# Nanobody mutations against a Holliday junction resolvase

The target is a Holliday junction resolvase.

Target sequence: MGGKSSQQKGKRFEREVAKQINKKFETNVRRTPLSGGLNFKGDIICIDDNSIISEFSWECKNQEKLNIWKALQQSKNDAPARTMPVVVFRKNHSLDYIALELEDFLNIIKELEDLR

Starting nanobody, numbered sequentially along the chain: QVQLVESGGGLVQAGGSLRLSCAASGLDYRFYIMGWFRQAPGKEREFVAAIGFLGNTKYADSVKGRFTISRDNSKNTQYLQMNSLKPEDTAVYYCAAEDLRYSRGFDDYDYWGQGTQVTVSS

Backbone model:
């Protein structure tokens, strides 16, 4: 378990994911505060109440040996009511990937199809 | 069991505004598109506006720029703000919901409210 170095690697990845989202959506997404007083869960949070990004609960994993089943279960357990749990993940020298329940993804596509 | 209850209809002069509300029970937002339809006497029911669980919206061309659909997830309620009303907006307005899990086709709305009358006088 890499201890402090693994924690810093994970925190850096969280900041990078938040930056990516903010760049694409012009949003105010940041790492979830540890001492915010409210029940903040997930690895990153969108401050903008009406942003589409806030419809998701974001877990970030930067690991060489990721147990995707445990990550998905953690994401579901941490997700606030009425949000879609997602896991954003990477390993060294890889692209960034996202995992979520198939039903949630299909509902997203269906809404886009029906409202275009 | 899904139930939709409209409110906020009434009589208004041309150029005026109304806000319709649709309170929903028995549904989970992640699985529904909420919409408004209207039917004038002697005409077929027509689409007015819709809002999805992601917040995407769609409007009929005849109401774009004048009507705004919105929702309040905490109250399980959606709203239709109707501005710059015209006599041709006179109709019974229906709230409707499309269940994305069971939708078989484009604009296949599964649940309907009983309607609220909007009358725009000249």
């Amino acid at each position: 378990m890499g201890g402090k170095s693994s924690q810093q690697k994970g925190k850096r990845f969280e900041r990078e994911v938040a930056k990516q989202i903010n760049k694409k959506f012009e949003t105010n997404v940041r790492r979830t505060p540890l001492s915010g007083g409210l029940n903040f869960k997930g690895d990153i949070i969108c401050i903008d109440d009406n942003s589409i990004i806030s419809e998701f609960s974001w877990e970030c994993k930067n690991q060489e040996k990721l147990n995707i089943w445990k990550a998905l279960q953690q994401s579901k357990n941490d997700a606030p009511a009425r949000t879609m749990p997602v896991v954003v993940f990477r390993k060294n020298h890889s692209l960034d990937y996202i995992a979520l329940e198939l039903e949630d993804f299909l509902n997203i596509i269906k809404e886009l199809e029906d409202l275009r | 069991q899904v139930q939709l209850v409209e409110s906020g209809g009434g009589l208004v002069q041309a150029g005026g505004s109304l806000r319709l509300s649709c309170a929903a029970s028995g549904l989970d937002y992640r699985f529904y598109i909420m919409g408004w339809f209207r039917q004038a006497p002697g005409k077929e029911r027509e689409f007015v506006a819709a809002i999805g669980f992601l917040g995407n919206t769609k409007y009929a061309d005849s109401v774009k720029g004048r009507f705004t659909i919105s929702r309040d997830n905490s109250k399980n309620t959606q709203y239709l703000q109707m501005n710059s009303l015209k006599p041709e907006d006179t109709a019974v307005y229906y709230c409707a919901a499309e269940d994305l899990r069971y939708s078989r086709g484009f604009d296949d709305y599964d649940y309907w409210g009983q309607g609220t009358q909007v009358t725009v006088s000249s």

All structures here are computed models of the binder with its target, and every outcome is a prediction drawn from them rather than a measurement.

## F53I

The starting design is the first template, the best design so far against which a mutant is compared. Its F53, in CDR2, rests against target M84, N107, I108 and E111, and its backbone hydrogen-bonds to E111.

F53I is predicted to impair binding and is dropped. The mutant has no reliable docked position. Isoleucine keeps the hydrophobic character, so the ring's size or flat shape probably matters.

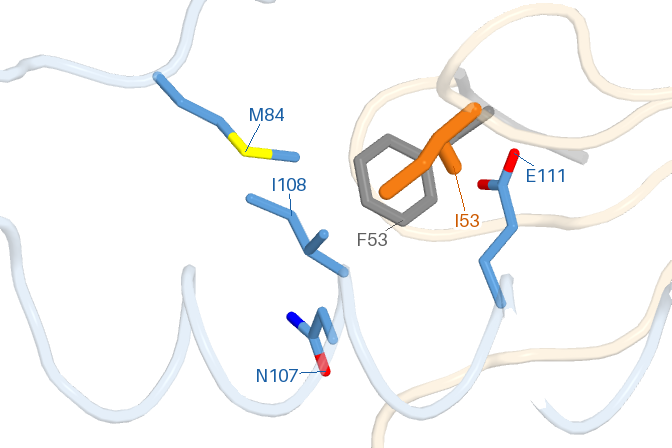
F53I near target M84, N107, I108 and E111, with the old side chain gray, the new one orange and target residues blue. Dashes in these pictures mark polar contacts in a single prediction; the text goes by what most predictions agree on, which may be fewer bonds.

## F31Y + R104S

F31 in CDR1 only grazes target N107, and R104 in CDR3 has no lasting target contact.

The mutant scores level with the template, which stays. Y31 brushes target D104 and N107, while S104 remains free, so both sites appear peripheral. Binder F53 trades its packing on target N107, I108 and E111 for E55, suggesting some latitude in where the ring sits.

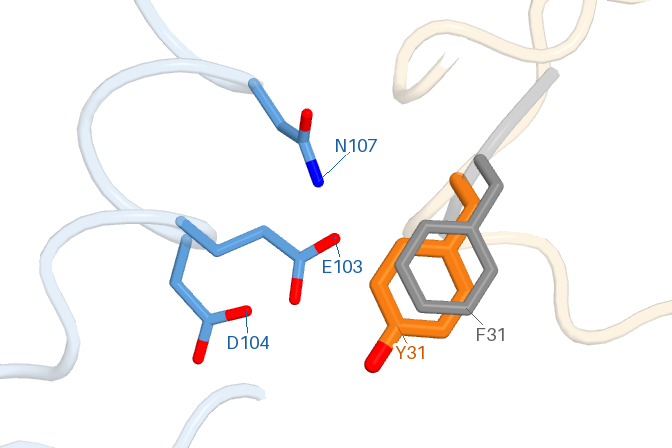
F31Y beside target E103, D104 and N107.

## Y29I

Y29 in CDR1 lies against R82, in a target loop.

Y29I is predicted to be severely damaging and is discarded. No dependable complex emerges. Isoleucine may be a poor substitute against the arginine, or its branching next to the backbone may disturb CDR1.

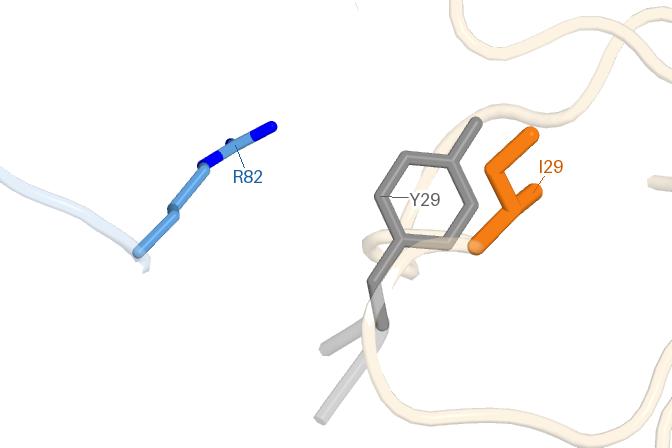
Y29I beside target R82.

## Y29E + G52R + L54F

Y29 contacts target R82, and G52 in CDR2 skims target E111 and L115. L54 nestles against target I52, I108 and E111, with a backbone hydrogen bond to E111.

This mutant scores far below the template and is set aside. Its placement is uncertain. Arginine and phenylalanine could crowd the closely fitted CDR2, but the change at position 29 could equally be responsible.

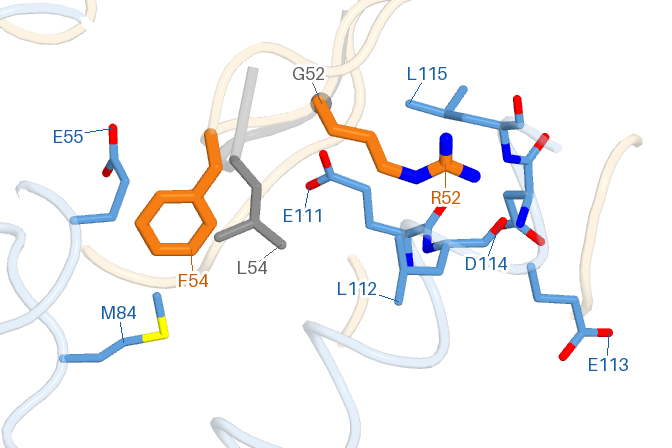
L54F and G52R laid onto the template's pose, near target E55, M84 and E111 through L115.

## A50T + I51Y + E98R

A50 and I51 in CDR2 make marginal contact with target L115. E98 in CDR3 sits close to target D114, pairing like charges.

The combination is expected to be a much weaker binder, so the template stands. It does not dock convincingly. Arginine should complement D114, but the larger residues at 50 and 51 may distort the base of CDR2. The three effects cannot be separated.

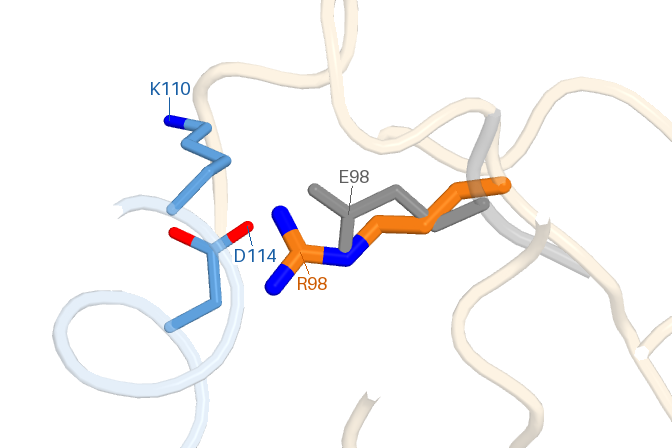
E98R laid onto the template's pose, near target K110 and D114.

## F31N + N56T + E98K

F31 brushes target N107, and E98 faces the like charge of target D114. N56 in CDR2 hydrogen-bonds to target E111 through both backbone and side chain, and leans on L115.

These mutations are predicted to be tolerated, without a gain, and are not kept. N31 hydrogen-bonds to target N107, T56 preserves the bonds to E111 while also packing against it, and K98 forms a salt bridge with D114. The contacts look favorable and do not explain the unchanged outcome.

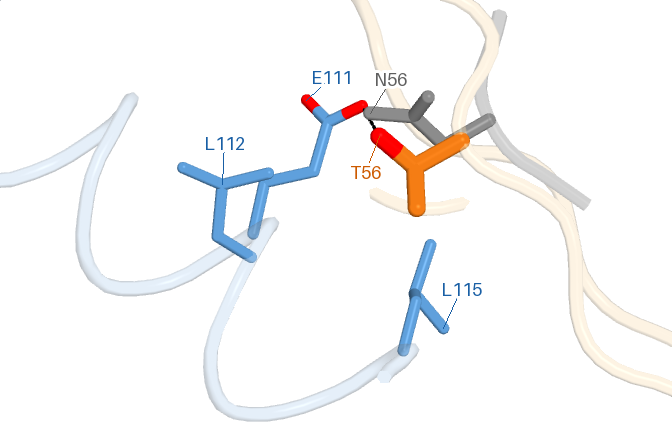
N56T beside target E111, L112 and L115.

## F53D + G55I + E98L

F53 covers target M84, N107, I108 and E111. G55 in CDR2 just reaches target E111, and E98 lies near target D114.

The mutant is predicted to impair binding greatly and is rejected. No trustworthy pose is found. Aspartate removes the ring and brings negative charge toward an acidic surface, which is a plausible cause, though bulk at 55 or leucine at 98 may contribute.

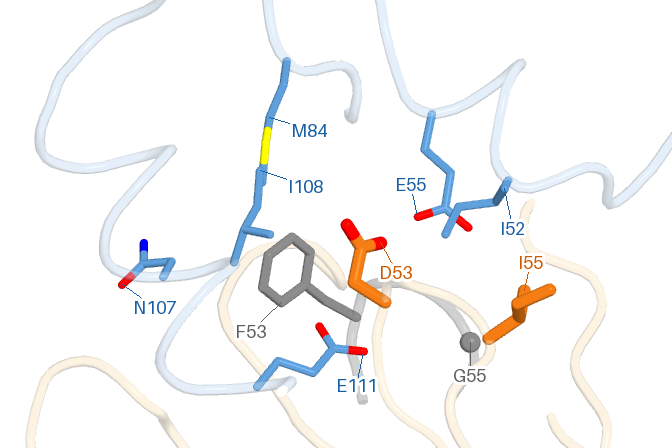
F53D and G55I near target I52, E55, M84, N107, I108 and E111.

## R101T

R101 in CDR3 lightly touches target E103 and N107.

Predicted binding is essentially unchanged, and R101 stays. T101 hydrogen-bonds to both target residues, while binder F53 loses its packing on target N107 and I108. Exposed hydrogen bonds may add little because they replace bonds to water.

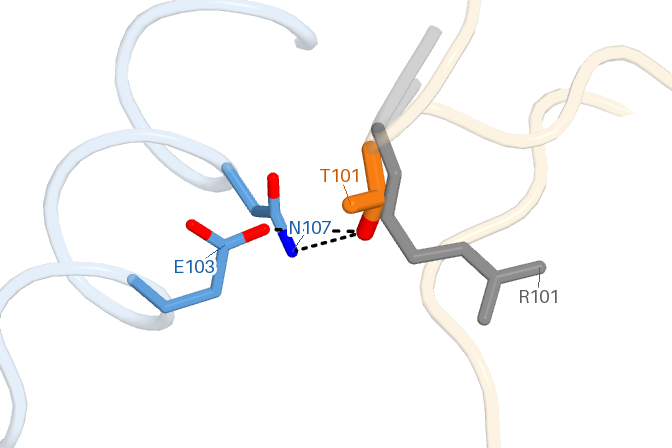
R101T beside target E103 and N107.

## F31E + L100R + R101A

F31 grazes target N107, L100 in CDR3 rests on target K110, and R101 skims target E103 and N107.

The set scores far below the template and is abandoned. Its binding mode is unresolved. R100 would put positive charge beside target K110, and the other mutations make the binder more negative near acidic E103, so charge mismatch is a possible explanation.

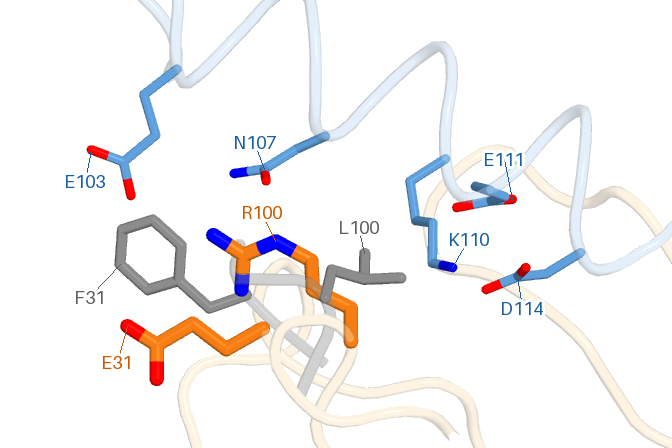
L100R and F31E near target E103, N107, K110, E111 and D114.

## L54I + N56T

L54 contacts target I52, I108 and E111, and N56 contacts target L115. Both hydrogen-bond to target E111.

The pair is predicted to improve binding and becomes the template. I54 retains leucine's contacts and also reaches target L112, while T56 keeps its hydrogen bonds and adds packing on E111. Binder F53 shifts from target N107, I108 and E111 toward E55, keeping its backbone bond. The branched side chains probably fit this helical surface more snugly, although neither mutation is tested alone.

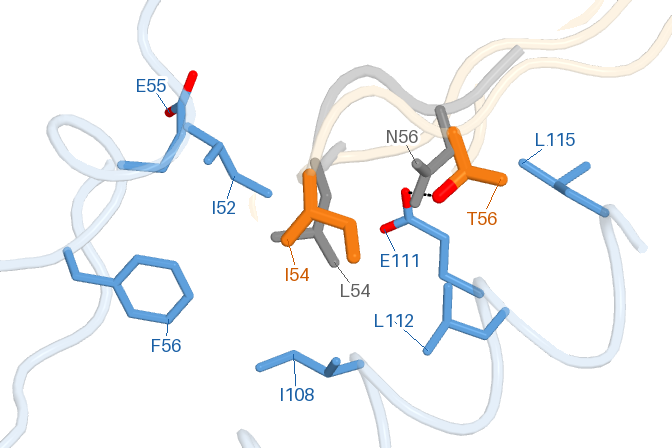
L54I and N56T among target I52, E55, F56, I108, E111, L112 and L115.

## D28E + G55A + E98K

D28 in CDR1, which initially formed a salt bridge with target R82, barely reaches it in this template. G55 grazes target E111, and E98 still sits near target D114.

The mutant scores above the template and replaces it. E28 has no persistent contact, A55 still only brushes E111, and K98 forms a salt bridge with D114. Turning repulsion into attraction is an appealing explanation, but the same bridge brought no net gain in F31N + N56T + E98K. The credit belongs to the set.

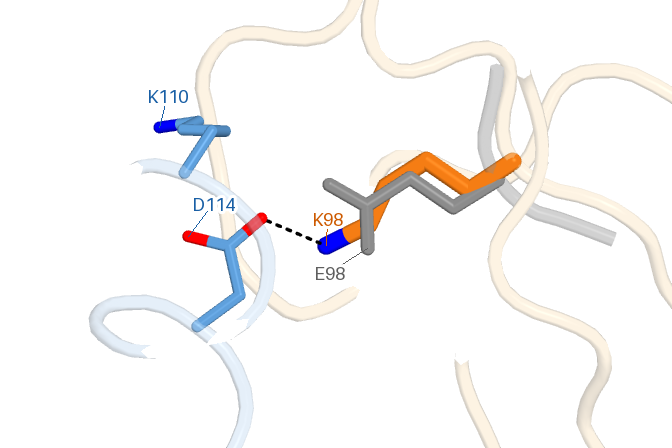
E98K beside target K110 and D114.

## R104S

R104 in the current template just touches target K110.

R104S is predicted to be neutral and is not adopted. Serine makes the same faint contact, suggesting that neither the length nor the charge of this side chain matters much.

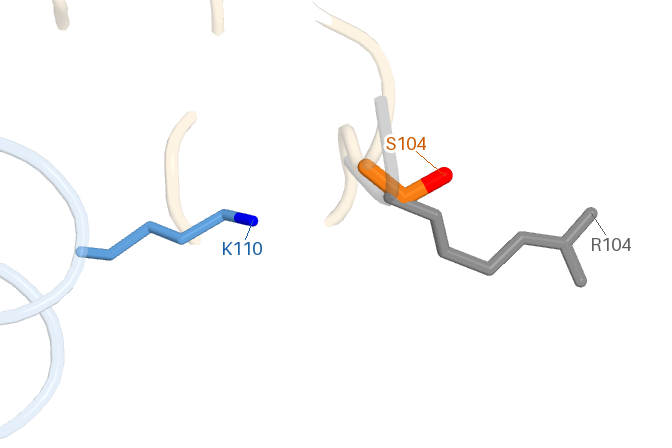
R104S near target K110.

## A50M + G52K + F53H

A50 skims target L115, and G52 skims target E111 and L115. F53 now lies against target E55, F56 and M84, with its backbone bonded to E111.

A much weaker binder is expected, and the template is retained. The mutant cannot be placed with confidence. Methionine and lysine add bulk where room may be scarce, and histidine offers a smaller, more polar ring. Any of these could unseat CDR2.

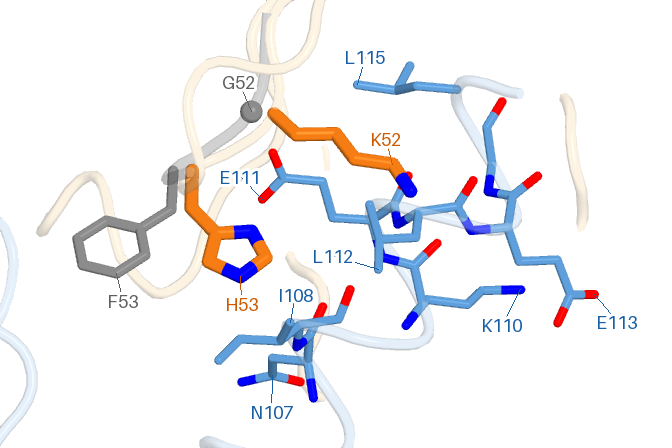
F53H and G52K laid onto the template's pose, near target N107, I108 and K110 through L115.

## Y29P

Y29 no longer holds a steady contact with the target in this template.

Y29P is predicted to be advantageous and is carried forward as the template. P29 packs against target R82, as does binder E28, and binder R30 gains contact with target D104. Binder I54 loses its packing on target I108. Proline restricts the backbone and may hold CDR1 in a shape suited to R82. That would explain why isoleucine, also nonpolar, fared so differently, although it was tried on an earlier template.

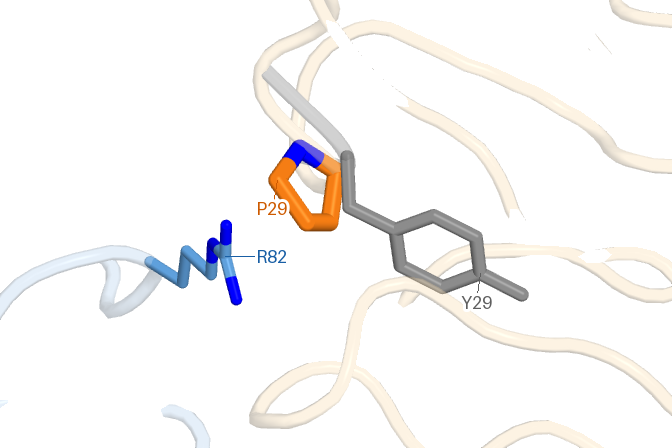
Y29P beside target R82.

## P29I + L100W + F106Y

P29 rests on target R82. In CDR3, L100 lies against target N107 and K110, and F106 against target D114.

These mutations are predicted to be highly damaging and are not retained. No credible pose results. Isoleucine at 29 has already scored poorly alone, making it a likely contributor. Tryptophan may also be too large for position 100, and the effect of Y106 is unknown.

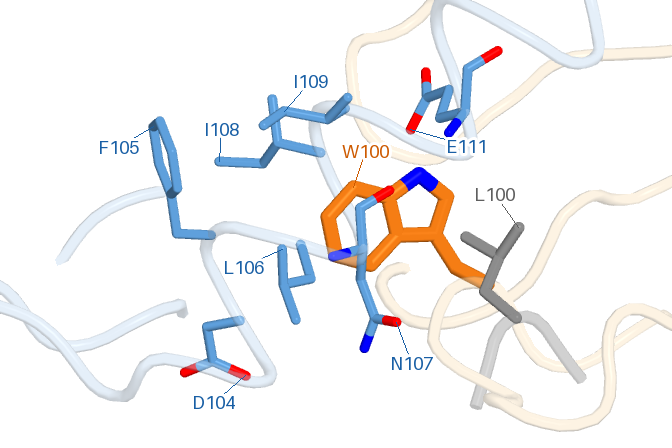
L100W laid onto the template's pose, near target D104 through I109 and E111.

## F31L + I51V + F106L

F31 brushes target D104 and N107, I51 brushes target L115, and F106 packs against target D114.

The mutant scores on a par with the template, which remains in place. L31 and V51 keep faint contacts with N107 and L115, and L106 still rests on D114. Binder E28 loses its packing on target R82. Smaller nonpolar residues seem sufficient at all three sites.

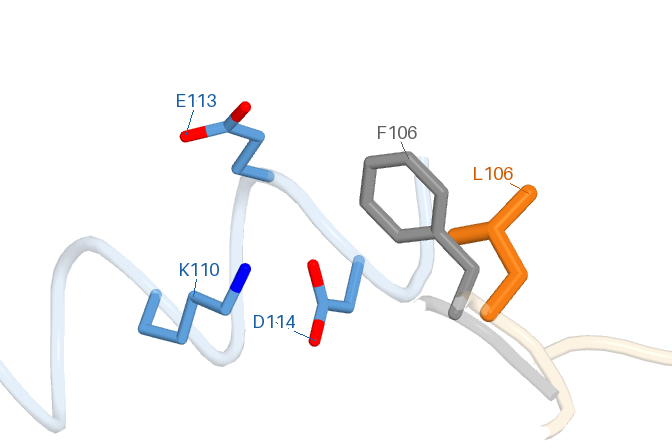
F106L near target K110, E113 and D114.

## G105R

G105 in CDR3 makes no sustained contact with the target.

G105R is predicted to be tolerated but no better, so glycine stays. Arginine finds no partner either and probably points into solvent, where its charge does little.

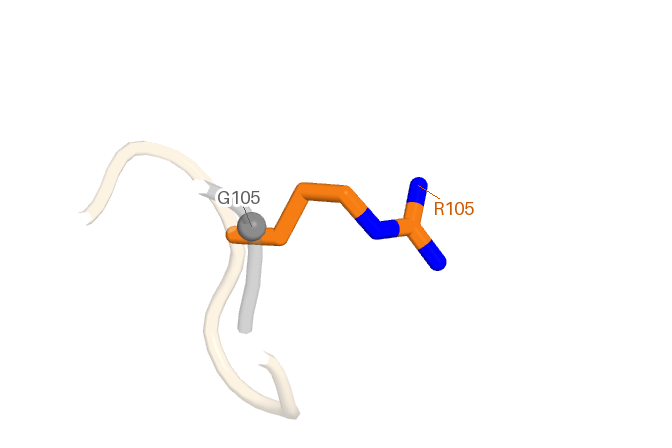
G105R, with no target residue close enough to be drawn.

## R104S on the P29 template

R104 now has no consistent target contact.

The mutant is expected to bind about as well as the template and is not taken up. S104 is likewise unengaged, and binder F106 loses its packing on target D114 at no evident cost. This agrees with the earlier serine mutants.

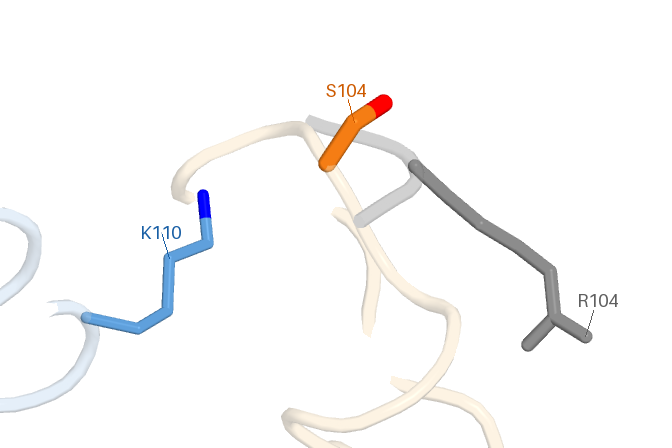
R104S near target K110.

## The resulting design and what the target favors

The best design carries D28E + Y29P + L54I + G55A + N56T + E98K. It scores far above the starting nanobody, and its predicted interface is moderately confident.

Final sequence: QVQLVESGGGLVQAGGSLRLSCAASGLEPRFYIMGWFRQAPGKEREFVAAIGFIATTKYADSVKGRFTISRDNSKNTQYLQMNSLKPEDTAVYYCAAKDLRYSRGFDDYDYWGQGTQVTVSS

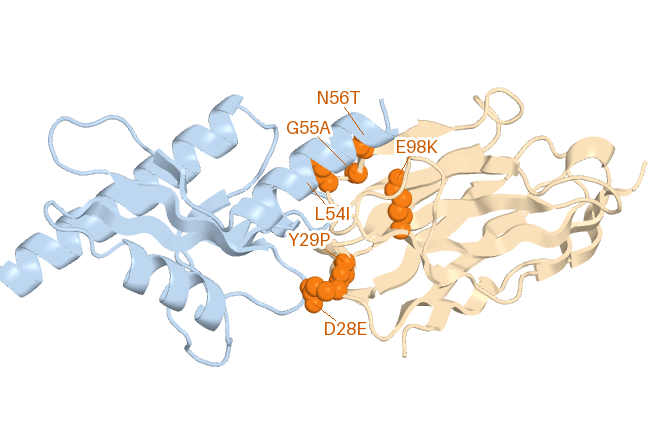
The final complex, with the target pale blue, the binder pale orange and side chains that differ from the start as orange spheres.

The predictions favor a compact CDR2 fitted against the target helix bearing E111 and L115. Binder positions 53, 54 and 56 all hydrogen-bond to E111 through their backbones. The preferred side chains are phenylalanine at 53, against target E55 and M84; isoleucine at 54, against I52, F56 and L112; and threonine at 56, bonding to E111 and resting on L115. Binder I33 and K58 also cover target L115.

In CDR1, the models favor proline at 29 beside target R82, with R30 forming a salt bridge to target D104. In CDR3, they support lysine at 98 opposite target D114, though its benefit is not isolated, and leucine at 100 against target N107 and K110. Binder positions 31, 101, 104 and 105 accept substitutions without a predicted gain.

The predictions argue against replacing F53 or placing isoleucine at 29. With less certainty, because these changes only appear in combinations, they also discourage larger side chains at binder positions 50 to 52 and 54, anything as bulky as isoleucine at 55, and arginine or tryptophan at 100.